Scientist: A single tryptophan sits among the methionines and phenylalanines of this site. The target is a DUF1428 domain-containing protein, possibly just one domain of it, and the binder is a nanobody.

Target sequence: MAKYVDGFVFVVPKDKIAQYKKMAEEGARVWMRYGALEYMECMGEDLVAKEMDGMKPLAFTEMAKAKPNETVWFSFIVYKSRKHRDEVNTKVMEEMNKQKEKYKDVSMPFDMERFAYGGFEVVVEG

Starting nanobody: QVQLVETGGGLVQPGGSLRLSCTASGFTGNLLIATWYRQAPGKQRELVAVIFAIALSINYTDSVRGRFTISRDNTKNMVYLQMNSLKPEDTAVYYCNVNVQGSWGQGTQVTVSS

Folding the sequences together gives this model.
Amino acid sequence: MAKYVDGFVFVVPKDKIAQYKKMAEEGARVWMRYGALEYMECMGEDLVAKEMDGMKPLAFTEMAKAKPNETVWFSFIVYKSRKHRDEVNTKVMEEMNKQKEKYKDVSMPFDMERFAYGGFEVVVEG
Amino acid sequence: QVQLVETGGGLVQPGGSLRLSCTASGFTGNLLIATWYRQAPGKQRELVAVIFAIALSINYTDSVRGRFTISRDNTKNMVYLQMNSLKPEDTAVYYCNVNVQGSWGQGTQVTVSS
């Protein structure tokens, strides 16, 4: 079975990076506890698109519709298979259901209209 | 293609309750992101409630906090919104979404009037 990845692209305001990092640390603990292979939260650093022979590639900042005071994040969670991904995510959702007060009213420092999420099959692994 | 169907709206008196349901057909996997939005006449669609499991967060817009409860049943591909202590300001068409789908359902009308 091919490995599977949940991928995320979104923006976080610069003044909310520390808040988001705390949320991401809890996410990492929970997903890794339930068997995710990797959990990575990546803040954009070198995103300026370089023009090449009169062509300018699409920048991540353009794709994410980032405003000047926002950072772009590229985050992902790796699983053994599509089935494993669904099993892990079910367990995470069960933990949330059992501990609703822990996760209630946790501030979300990003704009849902500019949040992208999806599943990817790994077709080549190095 | 995921299809979203909202039900459970209706006419209710102020202080009343309604429970909205959302069926996500054609969807496989887990309902990691469940949202309810609403749109009043002449206004833009606004977020009401979200289960954002990816960030381990359950949250609400301030005007409904303490009155509305979002929940989900992953085995039935269902999302719910329990609406208590309804106010005329809650009058709107309510829409759900799951895992950030690009398409919307027809919504369900909630009307709160004396």

How do they meet?

Colleague: No experiment backs any of this: the structures and binding outcomes are all predictions. Numbering runs sequentially along each chain, not by an antibody scheme. The binder's CDR2 lies across a largely hydrophobic surface that includes target W31, F8, M96 and F110, while CDR1 hydrogen-bonds to target R82, D86 and T90.

Scientist: Each step edits the best design so far. What does T28I+L56F+S57D+I58F do?

Colleague: Predicted binding is weaker. In CDR1, I28 cannot keep threonine's hydrogen bond to target R82. In CDR2, D57 loses serine's bond to the target V106 backbone, and F58 loses the backbone pairing with target Y103 and D105. F56 reaches more of the target, but that apparently does not compensate.

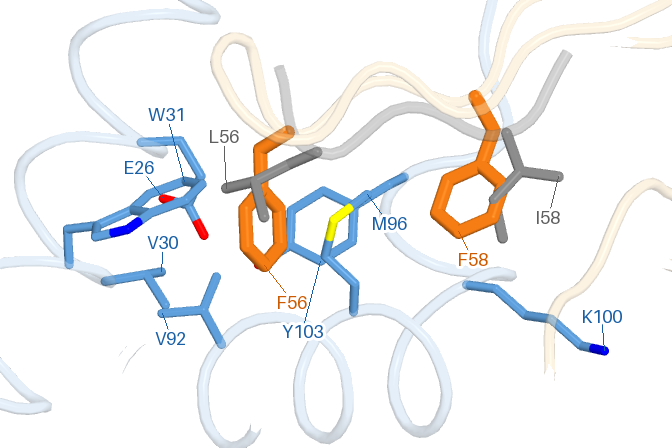
L56F and I58F near target W31, M96 and Y103, with old side chains gray, new ones orange and target residues blue. Dashes in these pictures mark polar contacts in a single prediction; the text goes by what most predictions agree on, which may be fewer bonds.

Scientist: And T28R+L32H+S57M?

Colleague: Predicted binding is about the same, so the starting design stays. In CDR1, H32 trades leucine's contacts with target N89 and M93 for F8 and a hydrogen bond to D6. R28 holds target R82 through the backbone, and M57 still rests against target V106 and M108 without serine's hydrogen bond. Gains and losses may cancel.

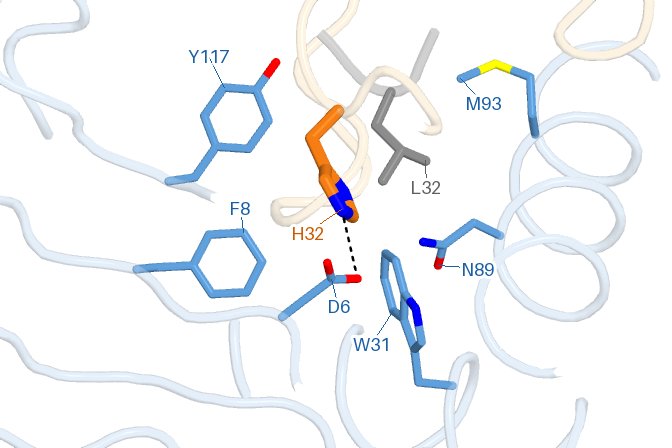
L32H with target D6, F8, N89, M93 and Y117.

Scientist: What about L32V+A34V+I54F?

Colleague: It is predicted to strengthen binding and becomes the best design so far. In CDR2, F54 keeps isoleucine's contacts with target F8 and Y117 and adds W31 and I77, plausibly filling that hydrophobic pocket better. The smaller V32 retains only target Y117, and V34 makes no lasting contact. The edits come together, so none can claim the gain.

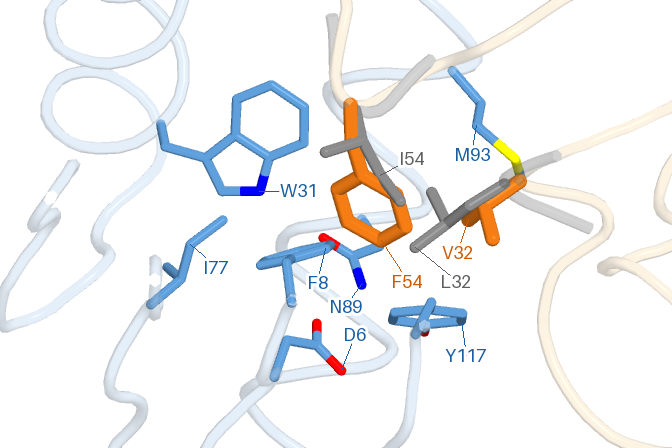
I54F and L32V with target F8, W31, I77 and Y117.

Scientist: From there, F54T+L56F?

Colleague: That is expected to reduce affinity. Threonine, small and polar, still meets target F8 and W31 but lets go of I77 and Y117. F56 adds target G27 and V92, so a wider reach at 56 does not seem to offset a less filled pocket at 54.

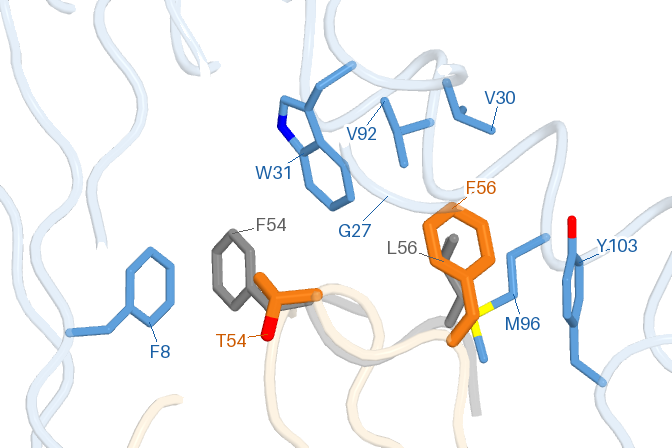
L56F and F54T with target F8, V30, W31 and M96.

Scientist: How does F52L+L56T+S57L fare?

Colleague: Predicted binding is far weaker, and no reliable placement emerges. The edits remove the ring lying against target M108, F110, M112 and F115, the leucine beside W31 and M96, and the serine bonded to V106. Without a dependable structure, I cannot say which matters most.

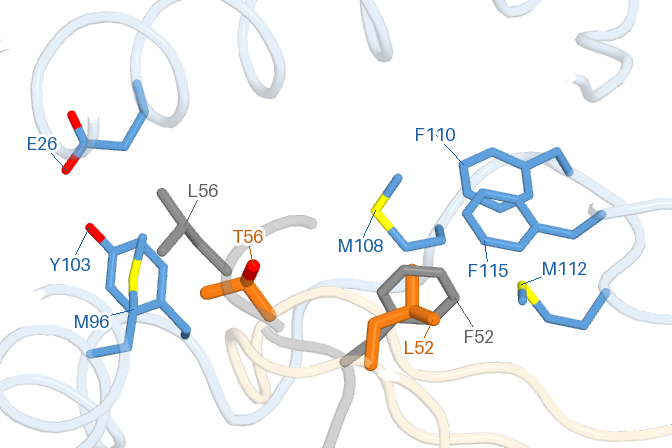
L56T and F52L with target M96, Y103, F110 and F115.

Scientist: What happens with L31M+F54I?

Colleague: Expected affinity is essentially unchanged, and neither edit is kept. Either residue at binder position 31, in CDR1, only grazes target M93. Isoleucine at 54 gives up target W31 and I77 at no evident cost, which suggests the ring alone does not account for the earlier gain.

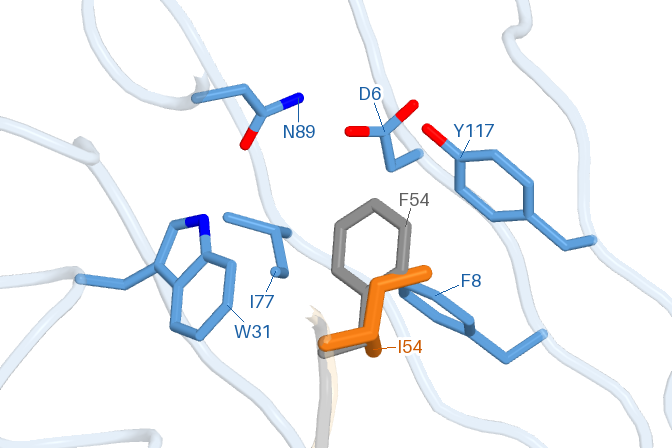
F54I with target F8, W31, I77 and Y117.

Scientist: And F52V+L56M?

Colleague: Predicted binding holds level, so the best design so far stands. V52 keeps target M108 and M112 but loses F110 and F115. Flexible, nonpolar M56 covers much the same surface as leucine, swapping target W31 for V92. Binder F54 also finds new neighbors in target F10, Y39 and E41, so repacking may absorb the loss.

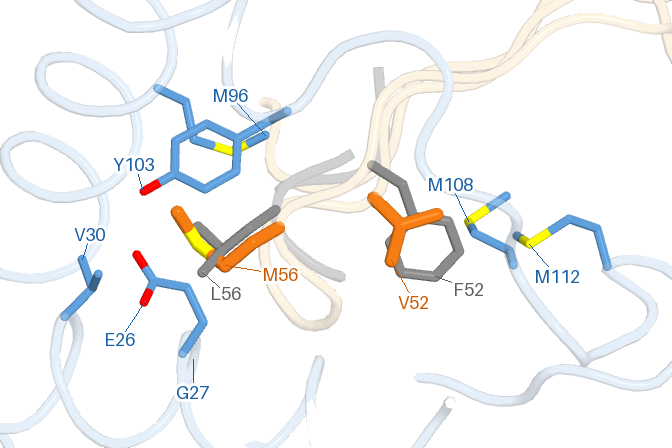
L56M and F52V with target V30, M96, M108 and M112.

Scientist: What does V50K+L56D do?

Colleague: It is predicted to weaken binding. The pose shifts, and D56 merely brushes target N97 and K100, leaving the hydrophobic patch that leucine covered. A carboxylate is probably too costly to bury there. K50, also in CDR2, gains a hydrogen bond to the target F110 backbone, but binder F54 loses target F8 and I77.

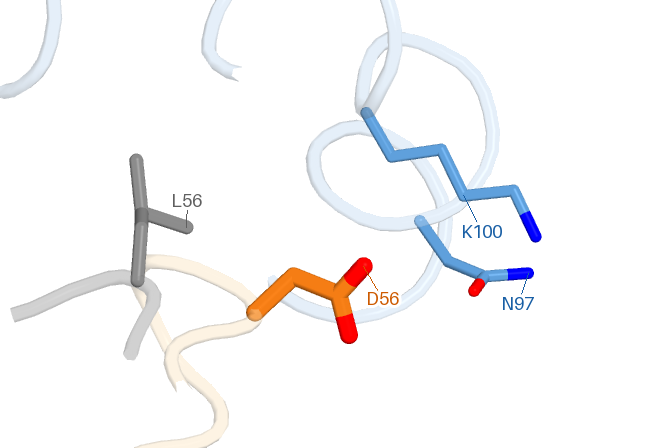
L56D with target N97 and K100, the old binder laid onto the new pose.

Scientist: Next, I51L+F52Y+I58L?

Colleague: Expected affinity drops sharply, and the binder cannot be placed with any certainty. Before, I51 only skims target M96, F52 sits among nonpolar side chains, and I58 pairs its backbone with target Y103 and D105. Tyrosine's hydroxyl might lack a partner, or the leucines might reshape CDR2, but the contacts do not settle it.

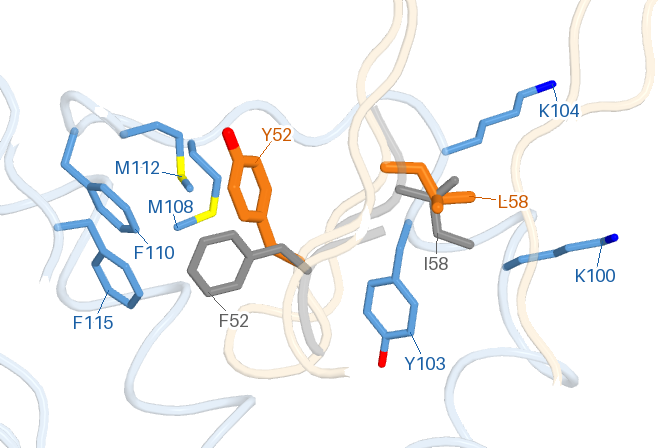
I58L and F52Y with target Y103, M108, F110 and F115.

Scientist: How about V50D+F52W+A53N+L56D?

Colleague: Predicted binding is much weaker, with no trustworthy complex. V50 and L56 both faced hydrophobic target residues, M108 and M96 among them, and both become charged. Tryptophan adds bulk, and asparagine adds polarity where alanine lay near target W31 and M93. Together they likely spoil CDR2's nonpolar face.

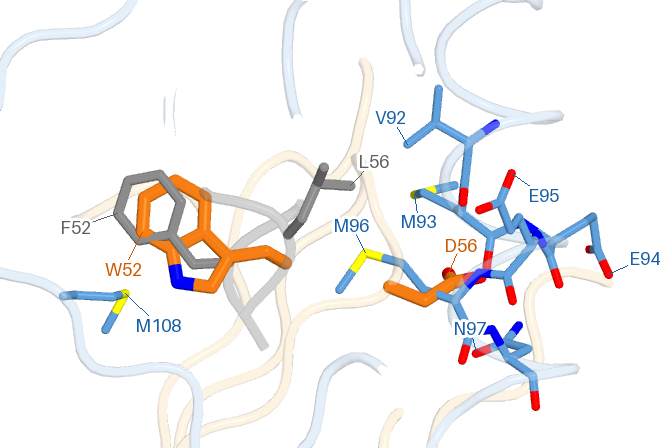
F52W and L56D with target M93, M96 and M108, the variant laid onto the earlier design's pose.

Scientist: And N30D+A53I+F54V+I58T?

Colleague: This is expected to reduce affinity greatly, and the pose is uncertain. Binder N30 hydrogen-bonded to target T90 and the D86 backbone; aspartate cannot donate such bonds and brings like charges together. I53 may crowd target M93, while V54 and T58 offer less hydrophobic surface. Any of these could contribute.

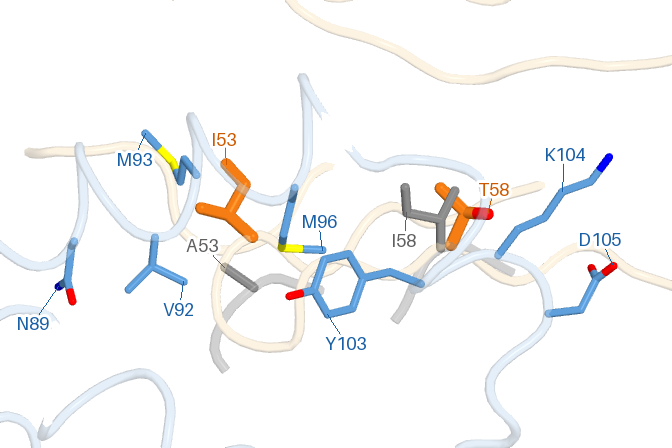
I58T and A53I with target M93, M96 and Y103, the variant laid onto the earlier design's pose.

Scientist: What comes of F52A+S57F?

Colleague: Predicted binding is stronger, making this the best design so far. A52 leaves the old ring's contacts and only glances off target M96. F57 gives up serine's hydrogen bond but spreads across target M23, V106, M108 and F110, so it seems to take over part of the vacated surface. Binder F54 also moves, toward target F10 and E41.

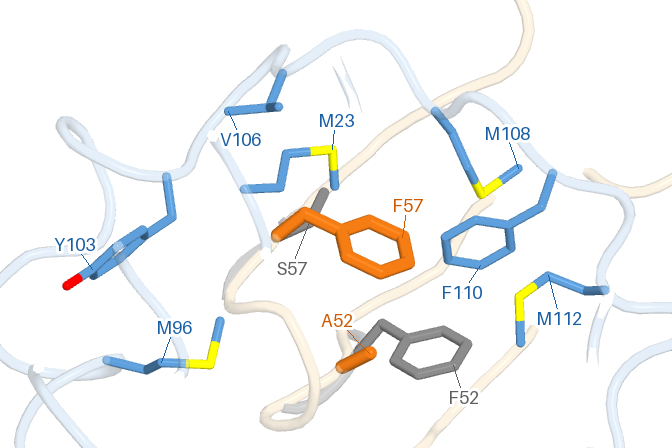
S57F and F52A with target M23, V106, M108 and F110.

Scientist: Building on that, F54R+L56I+N99F?

Colleague: It is predicted to weaken binding severely, leaving no credible pose. F54 sat among target F8, F10 and F115, probably a poor home for arginine's charge even with E41 nearby. The edits also alter the leucine against target M96 and the CDR3 asparagine against target Y117, so the blame cannot be assigned.

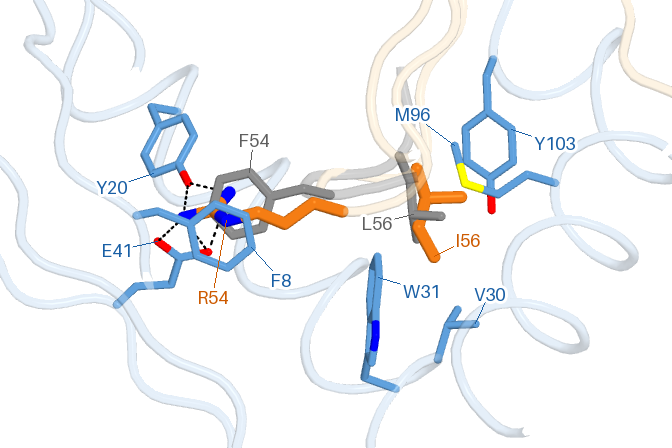
F54R and L56I with target F8, W31, E41 and M96.

Scientist: What about A52F+A53F+V100N?

Colleague: Predicted binding is weaker. The pose shifts as F52 regains target F110, M112 and F115. F53 presses against target M93, where alanine had made only light contact, and may be too large. In CDR3, N100 keeps just a trace of valine's contact with target F115.

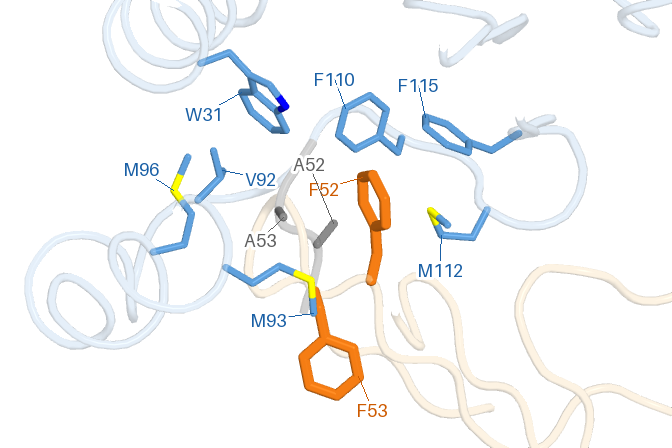
A52F and A53F with target M93, F110, M112 and F115.

Scientist: And G29A+L56F+I58R?

Colleague: Expected affinity falls steeply, and the complex is too uncertain to read. Arginine replaces an isoleucine that touched target K100, so repulsion is possible. F56 adds bulk beside target M96 and Y103, and alanine may restrict CDR1 where glycine passed close to target R82 and D86.

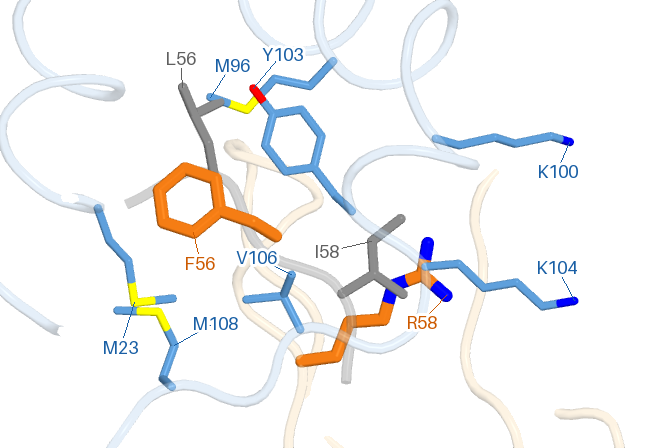
L56F and I58R with target M96, K100, Y103 and K104.

Scientist: How does V32L+L56M+F57E+V100G do?

Colleague: Predicted binding is far weaker. E57 loses target V106 and F110 and puts a charge beside M23 and M108, while G100 gives up target F115. Those seem the likelier causes, since M56 keeps leucine's contacts and L32 adds target W31.

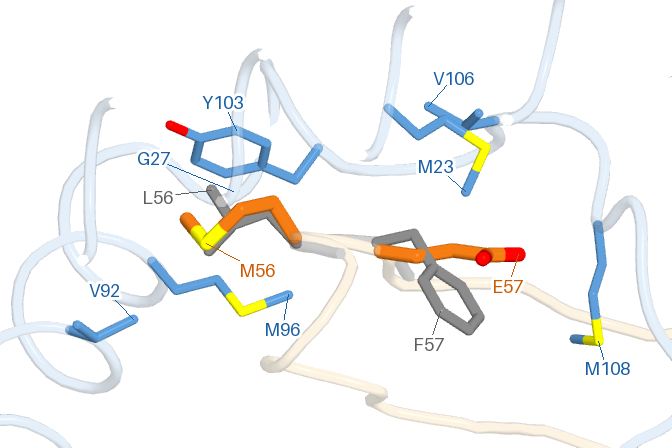
L56M and F57E with target M23, M96, V106 and M108.

Scientist: What of A52F+I58E+V100N+G102S?

Colleague: It is expected to enhance affinity and becomes the best design so far. The pose shifts, with F52 back against target F110, M112 and F115. E58 abandons isoleucine's contacts and backbone pairing, N100 only brushes target F115 and Y117, and S102 in CDR3 makes no lasting contact. A52F+V100N also appeared in a weaker variant, so leaving A53 alone, or adding I58E or G102S, apparently matters. The contacts do not say which.

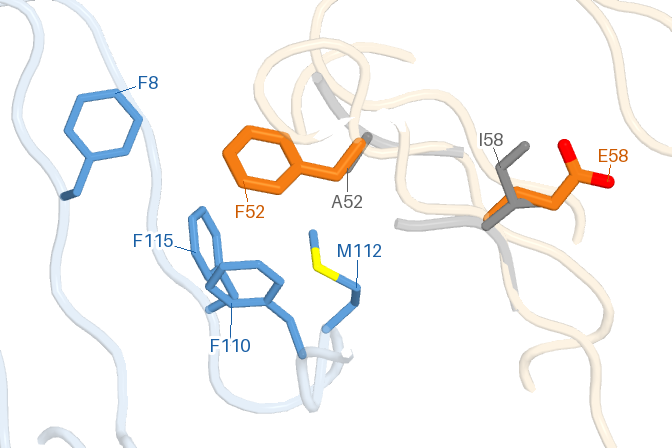
I58E and A52F with target F8, F110, M112 and F115, the old binder laid onto the new pose.

Scientist: So which design is best overall?

Colleague: That one. It carries L32V+A34V+I54F+S57F+I58E+V100N+G102S, with F52 restored. Its predicted binding is far stronger than at the start, and its interface is modelled with confidence.

Final nanobody: QVQLVETGGGLVQPGGSLRLSCTASGFTGNLVIVTWYRQAPGKQRELVAVIFAFALFENYTDSVRGRFTISRDNTKNMVYLQMNSLKPEDTAVYYCNVNNQSSWGQGTQVTVSS

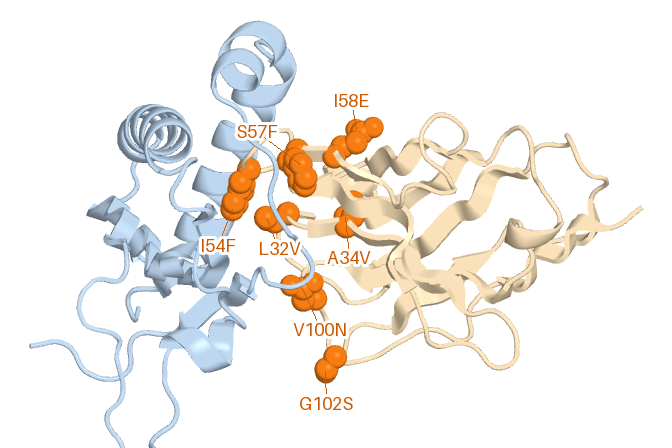
The whole final complex, with the target pale blue, the binder pale orange and side chains that differ from the start as orange spheres.

Scientist: What does this target want from a binder?

Colleague: The predictions favor a hydrophobic CDR2 supported by CDR1. Binder F52 and F57 cover the target surface around F110 and M112, although smaller residues at 52 can work in some combinations. Position 54 suits phenylalanine or isoleucine against target F8 and Y117, and 56 suits leucine, or possibly methionine, beside target M96 and Y103. In CDR1, V32 and I33 meet target Y117, while polar T28 and N30 hydrogen-bond to target R82, D86 and T90.

The predictions disfavor charge at binder positions 50, 54, 56 and 57, anything larger than alanine at 53, and phenylalanine at 56, though each was seen only alongside other edits. Charge appears acceptable away from the hydrophobic contacts, as with binder E58 in the final pose.